The surface that this nanobody covers on its target, a nuclear transport factor 2 family protein from Microbacterium, is assembled from several strands, a stretch of helix and the loops around them. The strands contribute mostly nonpolar side chains, while the loops include an acidic segment and a proline-rich tail at the C-terminus. Every structure and every effect on binding described here is predicted by computation rather than measured.

The target sequence is: MQMGSLFADAYLAEIINERDAARRRAAIHRLIHPDIRHMSFDRLVHGREAFELRVNELVAPMTPRMRVSLRGEPEAVDNTVFFRWQMSEDDPVPLAKGGAFVVLDEGMATWFYATATLTSPVDPSLPRADRGG

The starting nanobody sequence is: QVQLVESGGGLVQAGGSLRLSCAASGFTFILLAMAWYRQAPGKEREWVAAIYHDGRTTRYADSVKGRFTISRDNAKNTVYLQMNSLKPEDTAVYYCNVKLMSRSGIVYTYWGQGTQVTVSA

Folding the sequences together gives this model.
Amino acid sequence: MQMGSLFADAYLAEIINERDAARRRAAIHRLIHPDIRHMSFDRLVHGREAFELRVNELVAPMTPRMRVSLRGEPEAVDNTVFFRWQMSEDDPVPLAKGGAFVVLDEGMATWFYATATLTSPVDPSLPRADRGG
Amino acid sequence: QVQLVESGGGLVQAGGSLRLSCAASGFTFILLAMAWYRQAPGKEREWVAAIYHDGRTTRYADSVKGRFTISRDNAKNTVYLQMNSLKPEDTAVYYCNVKLMSRSGIVYTYWGQGTQVTVSA
């Protein structure tokens, strides 16, 4: 439970929920391996710099009161951790829920896979996703 | 494009009632949770009520429980806020709100223009 649970807590608190760019960058260098492969939603990024840009993209439209928090306890096996998360703001209805599967190397994420179950469907004004399988 | 248009605000005496409406377009209304917020002069915008897509699950801020009722009419793409037993402290601009997440994980927040509610003593 130790390393994986600590990673999930630190990731949410110090990277996703951290609004100060310098503190977030420092946490990325401590928690995210230089060779990180991060698959979130429909996008794969490789390397710490691309990861930081991806996180900035995800966090920038969040209001100051939006938070991502754990749903239940992280589940760790060896150097892997799975955790569930939800995103919410002032109202008690979460706008999204999801999970993350992370492979750690000496406490730093090397592979990070995130999924989401939306409480709202895809906005039809956004680009259509008919990519073919 | 997403559009939210509030209506039904006005001036009312304390103890009175008003019914607000929010007409929504540009998204799949029946699949989304909807919310009302309000902002009094000089104060931060605050959440008032929310309703899930099922039209049954509702949530309210403590300050309005028992006095306000949120509802929706999915055939008309409209959400309502019935406000009873109004108090001067309910005076605010009321906003309809929807939050969406794209397939890429990007959050979009949409607000209407707002409708003024003024409750006189």

Residues are numbered sequentially along each chain, without an antibody numbering scheme. Each variant is made from, and compared with, the best design so far, called the template. All mutations are in the nanobody.

The first variant carries Lys99Phe in CDR3, where the lysine lies against target Met66 and Leu95 and forms a salt bridge with Glu89. Predicted binding is greatly reduced, and the variant cannot be placed on the target with confidence. Lysine probably suits this site because it offers both a hydrocarbon stem to the nonpolar residues and a positive tip to the carboxylate, whereas a phenyl ring is uncharged and less adaptable.

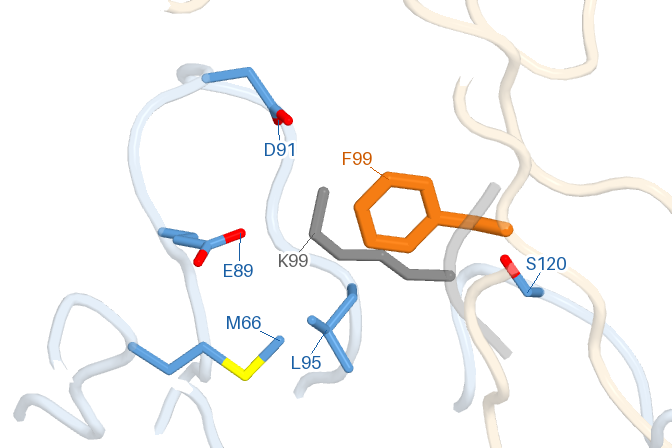
Lys99Phe is overlaid on the template's pose near target Met66, Glu89 and Leu95, with the old side chain gray, the new one orange and target residues blue. The close-ups each come from a single predicted structure, whose polar contacts are dashed; a bond that most other predictions lack is treated as absent in the text.

Met101Phe, also in CDR3, replaces a methionine that touches target Phe41, Met87, Ala96 and Leu118. Predicted binding is greatly improved, and this variant becomes the template. The phenylalanine rests on Met87, Leu95 and Leu118, all in strands, and its rigid ring plausibly fills this nonpolar patch better than a flexible methionine. Elsewhere, nanobody Tyr37 and Tyr52 gain hydrogen bonds to target Asp90 and Asp91, respectively, and Val107 reaches target Pro61, although Arg59 leaves target Pro92.

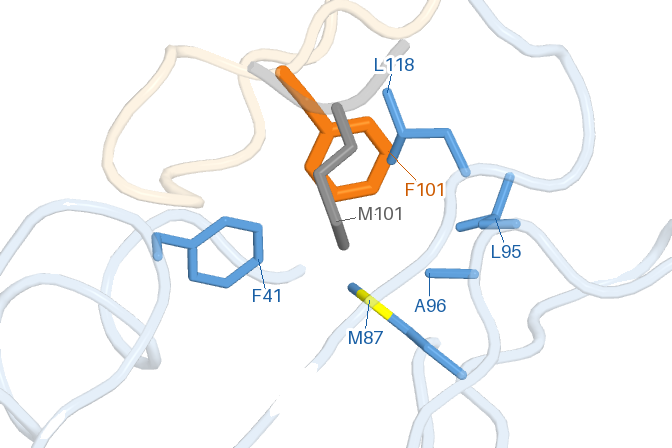
Met101Phe is shown with target Phe41, Met87, Leu95, Ala96 and Leu118.

In CDR1, Ala33Glu changes a residue that only grazes target Ser120. The result is a large reduction in predicted binding, with no reliable pose. Glutamate may be too long for this space, and it would bring negative charge toward the target's acidic loop.

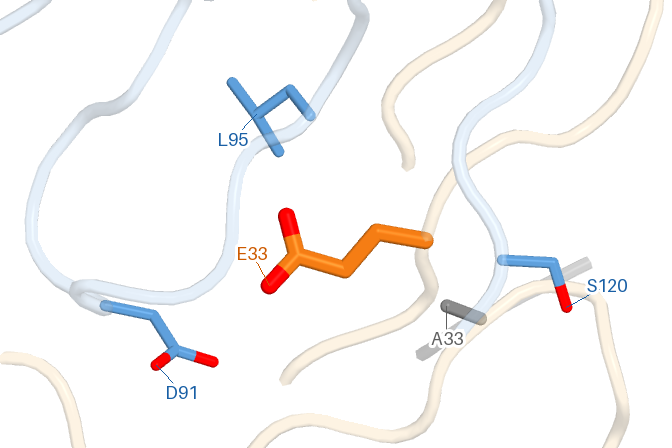
Ala33Glu is shown beside target Asp91, Leu95 and Ser120.

The next variant combines Leu100Ile, Phe101Ala and Ile106Val in CDR3. Leu100 has no persistent contact, Phe101 covers the strand patch, and Ile106 lies against target Glu57 and Pro61. Predicted binding is sharply reduced. The nanobody shifts, with Ile100 on target Leu126, Ala101 on Ser120 and Val106 without a stable partner, while framework Tyr37 loses its hydrogen bonds to target Glu89 and Asp90. Removal of the ring is a likely cause, although the three mutations are not separated.

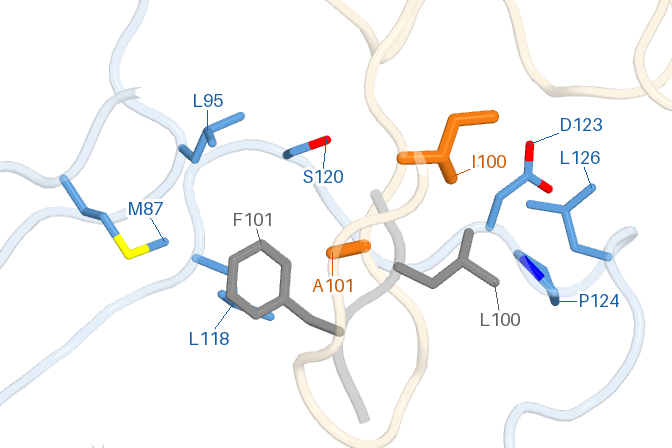
Phe101Ala and Leu100Ile are shown with target Met87, Leu95, Leu118, Ser120 and Leu126.

Leu31Lys, Tyr52Leu and Gly105Pro alter one position in each CDR. Leu31 has no lasting contact, Tyr52 hydrogen bonds to target Asp91 and touches Val93, and Gly105 brushes target Phe41 and Leu58. Together the mutations greatly reduce predicted binding, and no dependable pose emerges. Leucine cannot replace the tyrosine's hydrogen bond, and proline may distort CDR3, but neither can be singled out.

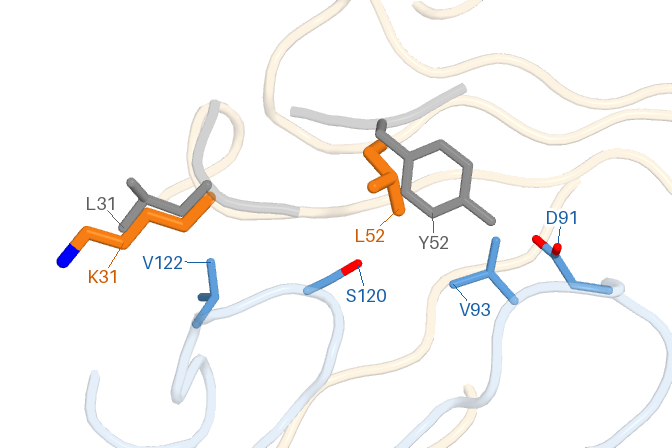
Tyr52Leu and Leu31Lys are overlaid on the template's pose near target Asp91, Val93, Ser120 and Val122.

Leu32Ala and Phe101Ala shorten a CDR1 residue without a regular partner and the residue covering target Met87, Leu95 and Leu118. Predicted binding is much reduced. In a shifted pose, Ala32 skims target Pro121, while Ala101 touches Ser120 and pairs its backbone with those of Pro121 and Asp123. These bonds to the tail apparently do not make up for the lost nonpolar packing.

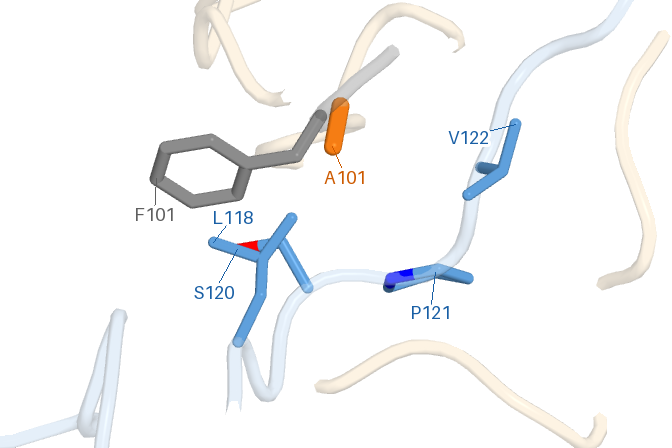
Phe101Ala is shown near target Leu118, Ser120 and Pro121, with the template overlaid on the variant's pose.

Ser104Ala removes the hydroxyl from a CDR3 residue that makes a backbone hydrogen bond to Arg54 in the target's helix. This mutation strongly reduces predicted binding. Ala104 keeps no stable contact, and nanobody Tyr37 loses its bond to target Glu89, although Arg59 returns to target Pro92. Since alanine has the same backbone groups, the effect may be indirect, with the hydroxyl helping to position the loop. In the starting design, this serine also bonds to target Asp42.

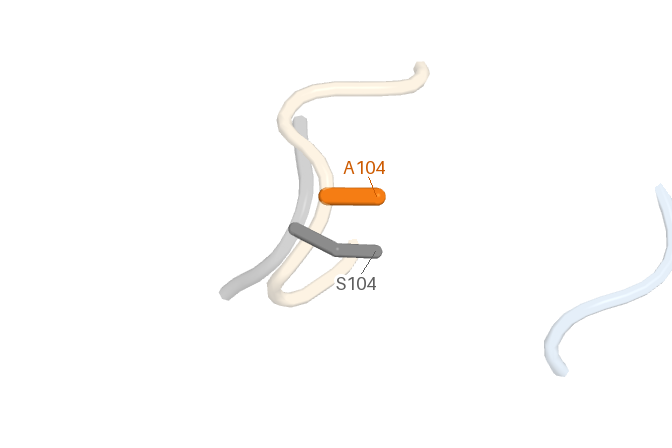
Ser104Ala is shown with the template overlaid on the variant's pose, with no target residue close enough to be drawn.

Leu32Glu and Phe101Tyr put a charge at an unengaged CDR1 position and a hydroxyl on the ring that covers the strand patch. Predicted binding is greatly reduced, and the placement of the nanobody becomes uncertain. Burying a hydroxyl among nonpolar side chains could be costly, but the glutamate may also contribute.

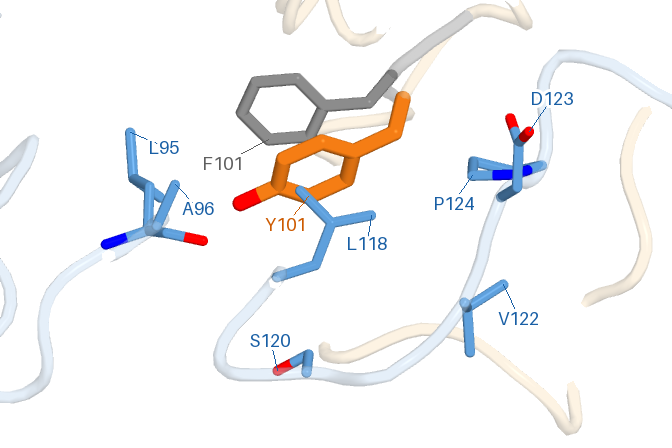
Phe101Tyr is overlaid on the template's pose near target Leu95, Ala96, Leu118 and Ser120.

Phe101Arg alone exchanges the ring on target Met87, Leu95 and Leu118 for a long, positively charged side chain. Predicted binding is reduced. The pose shifts, and Arg101 lies along target Leu118 and Val122, hydrogen bonding to Ser120 and to the backbones of Leu95 and Ser120, while its own backbone pairs with that of Asp123. Framework Tyr37 and Trp47 lose their hold on target Asp90. Arginine's stem seems to recover some packing, but even with these polar bonds it does not match phenylalanine.

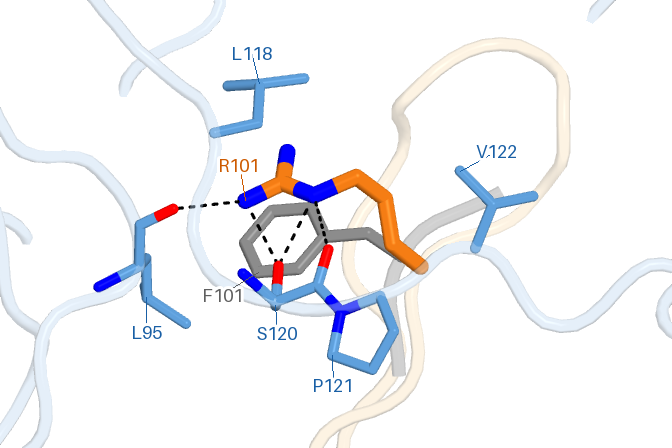
Phe101Arg is shown near target Leu95, Leu118, Ser120 and Val122, with the template overlaid on the variant's pose.

Leu31Asn, Leu100Glu and Phe101Trp change two leucines that lack steady contacts and enlarge the ring on the strand patch. A large reduction in predicted binding follows, without a trustworthy pose. Tryptophan may be too bulky for the patch, although the two polar substitutions leave the cause open.

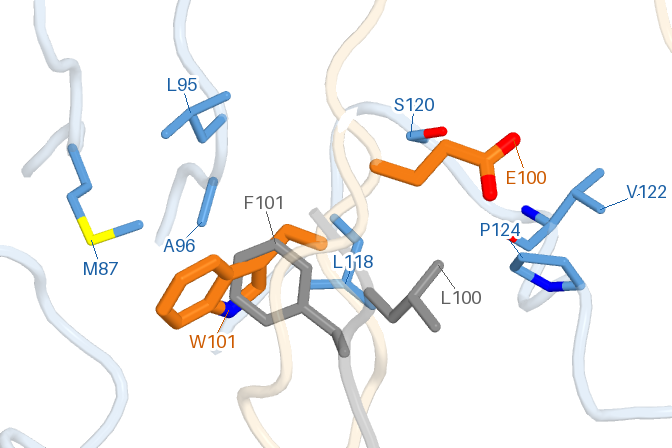
Phe101Trp and Leu100Glu are shown with target Met87, Leu95, Leu118, Val122 and Pro124.

Leu32Gln, Leu100Pro and Ser102Ala all affect positions with no persistent target contact. Predicted binding is nevertheless greatly reduced. Pro100 meets target Leu126, and Gln32 and Ala102 lightly touch the tail, but the nanobody shifts and loses hydrogen bonds to target Asp90 and Asp91. One possibility is that proline constrains the backbone between Lys99 and Phe101, so that a position making no contact still affects how its neighbors are presented.

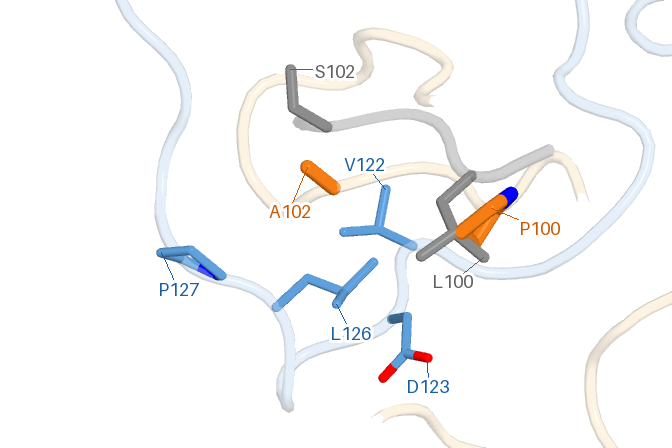
Ser102Ala and Leu100Pro are shown near target Val122, Asp123 and Leu126, with the template overlaid on the variant's pose.

Leu100Ile and Ser102Asp change the residues flanking Phe101, neither of which regularly touches the target. Predicted binding is improved, and both mutations enter the template. Ile100 rests against target Leu126, and Asp102 makes glancing contact with Val122, Arg128 and Ala129. Nanobody Arg59 regains target Pro92, while Val107 loses target Pro61. Nonpolar packing on the tail and a loose attraction to Arg128 could each help, but their shares cannot be assigned.

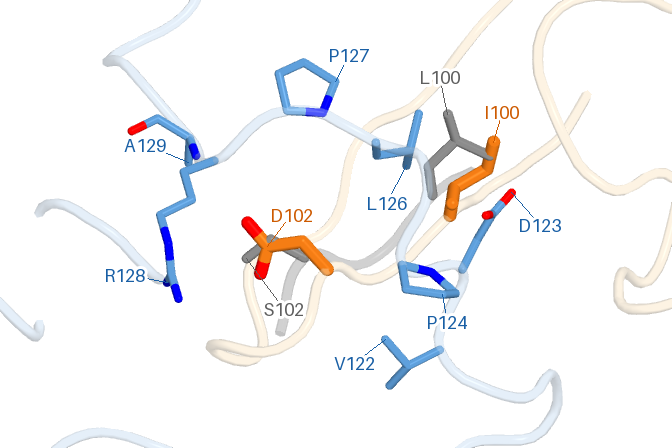
Ser102Asp and Leu100Ile are shown with target Val122, Leu126, Arg128 and Ala129.

Leu31Arg, Leu32Tyr and Ala33Glu replace consecutive CDR1 residues. In the current template, Leu31 lies on target Pro121, Leu32 grazes Ser120 and Pro121, and Ala33 makes a backbone hydrogen bond to Ser120. Predicted binding is greatly reduced. Tyr32 settles against Ser120 and Pro121 and bonds to the latter's backbone, but Arg31 makes only light contact. Glu33 sits close to target Asp91, which loses its bond to nanobody Tyr52. Repulsion between the two carboxylates is a plausible cause.

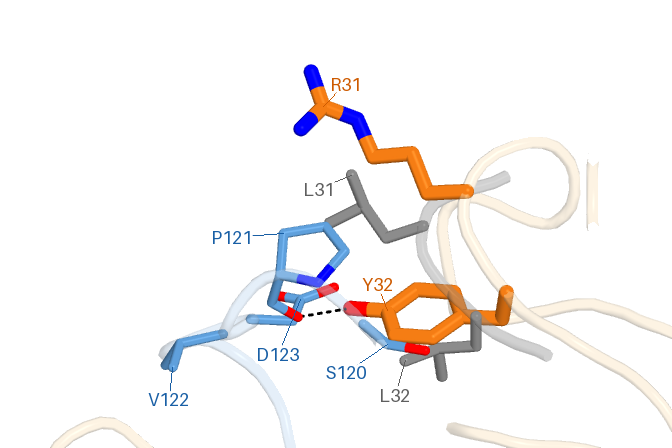
Leu32Tyr and Leu31Arg are shown with target Ser120, Pro121, Val122 and Asp123.

Leu31Arg and Leu32Tyr, at the same positions beside target Pro121, are next combined with Tyr52Asn in CDR2. Tyr52 hydrogen bonds to target Asp91 and lies against Asp91, Val93 and Thr119. This combination improves predicted binding and becomes the template. Arg31 keeps the contact with Pro121, while Tyr32 lies against target Ser120 and Asp123 and bonds to the backbones of Pro121 and Asp123. Asn52 has no steady partner, but nanobody Arg59 gains a salt bridge to Asp91, perhaps using space the tyrosine vacates. A firmer hold on the tail and the new ion pair may both contribute. The comparison also points to Glu33 as the liability in the preceding variant.

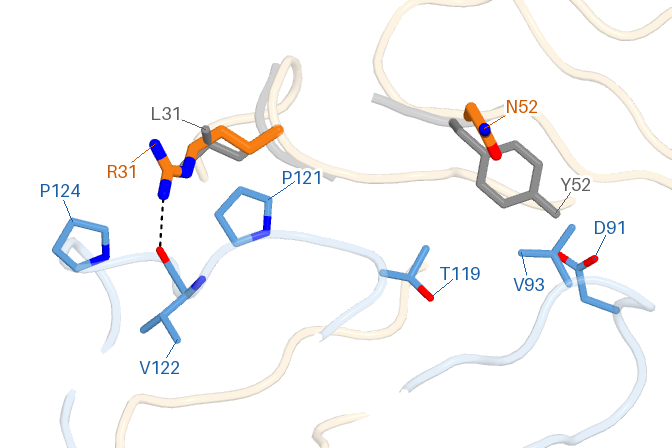
Leu31Arg and Tyr52Asn are shown with target Asp91, Val93, Thr119 and Pro121.

Ile30Ser and Ala33Glu in CDR1 come with Tyr110Phe in CDR3. Of the old residues, only Ala33 consistently engages the target, through its backbone bond to Ser120. Predicted binding is reduced. Ser30 and Phe110 remain unengaged, while Glu33 loses that bond and again approaches the like charge of target Asp91. New framework contacts, including a salt bridge from Glu44 to target Arg65, apparently do not compensate.

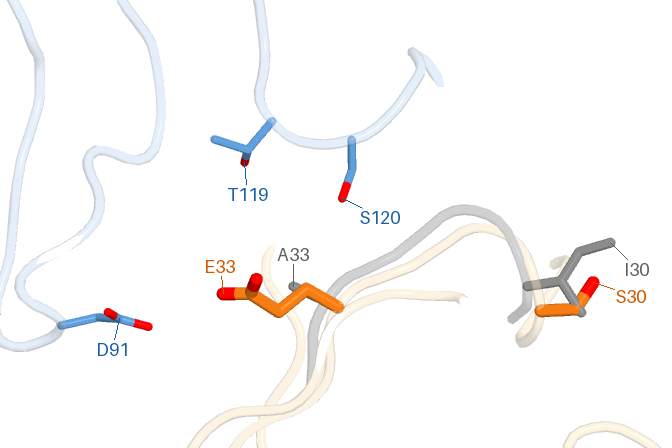
Ala33Glu and Ile30Ser are shown with target Asp91, Thr119 and Ser120.

Ala33Glu is then made alone, replacing the same alanine bonded to target Ser120. Here predicted binding is greatly reduced. Glu33 merely brushes target Val93 and Ser120, the backbone bond is gone, and nanobody Arg59 loses contact with target Pro92. No close approach to Asp91 appears, so poor fit may matter as well as charge. The contacts do not establish why the loss exceeds that of the preceding triple variant.

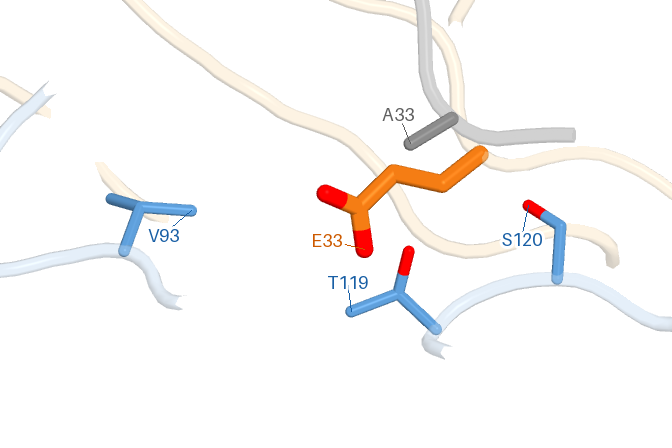
Ala33Glu is shown with target Val93, Thr119 and Ser120.

The best design overall is therefore the template carrying Leu31Arg, Leu32Tyr, Tyr52Asn, Leu100Ile, Met101Phe and Ser102Asp. Its predicted binding is greatly improved over the start, and its interface is modelled with confidence.

Its sequence is: QVQLVESGGGLVQAGGSLRLSCAASGFTFIRYAMAWYRQAPGKEREWVAAINHDGRTTRYADSVKGRFTISRDNAKNTVYLQMNSLKPEDTAVYYCNVKIFDRSGIVYTYWGQGTQVTVSA

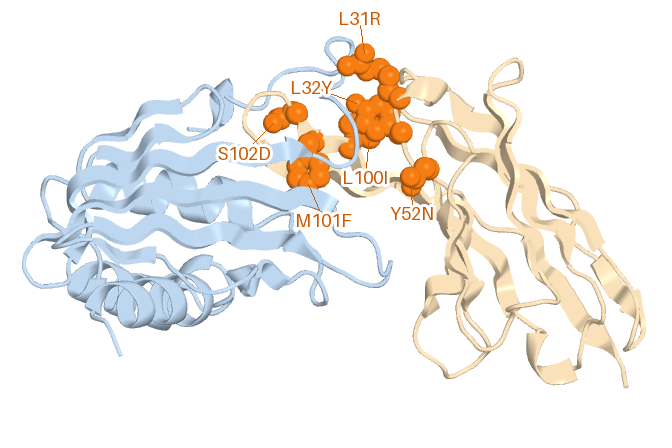
The whole final complex is shown with the target pale blue, the nanobody pale orange and the side chains that differ from the start as orange spheres.

The predictions favor a binder anchored by CDR3, with phenylalanine at position 101 on target Met87, Leu95 and Leu118, lysine at 99 pairing with target Glu89, and serine at 104 bonding to target Asp42, Arg43 and Arg54. Single mutations support each of these choices. Around them, nonpolar Ile106 and Val107 cover target Pro61, Met62 and Met66, while nanobody Tyr37, Trp47 and Arg59 meet the acidic loop with aromatic surfaces, a hydrogen bond and a positive charge. Along the target's tail, the predictions favor isoleucine at 100 with aspartate at 102, and arginine at 31 with a hydrogen-bonding tyrosine at 32. These are supported only as combinations, the latter together with asparagine at 52.

Position 33 is best kept small, since every variant with glutamate there has reduced predicted binding. The predictions also disfavor phenylalanine at 99, alanine at 104 and arginine at 101. Alanine, tyrosine or tryptophan at 101 and proline at 100 or 105 warrant caution, although they appear only alongside other mutations.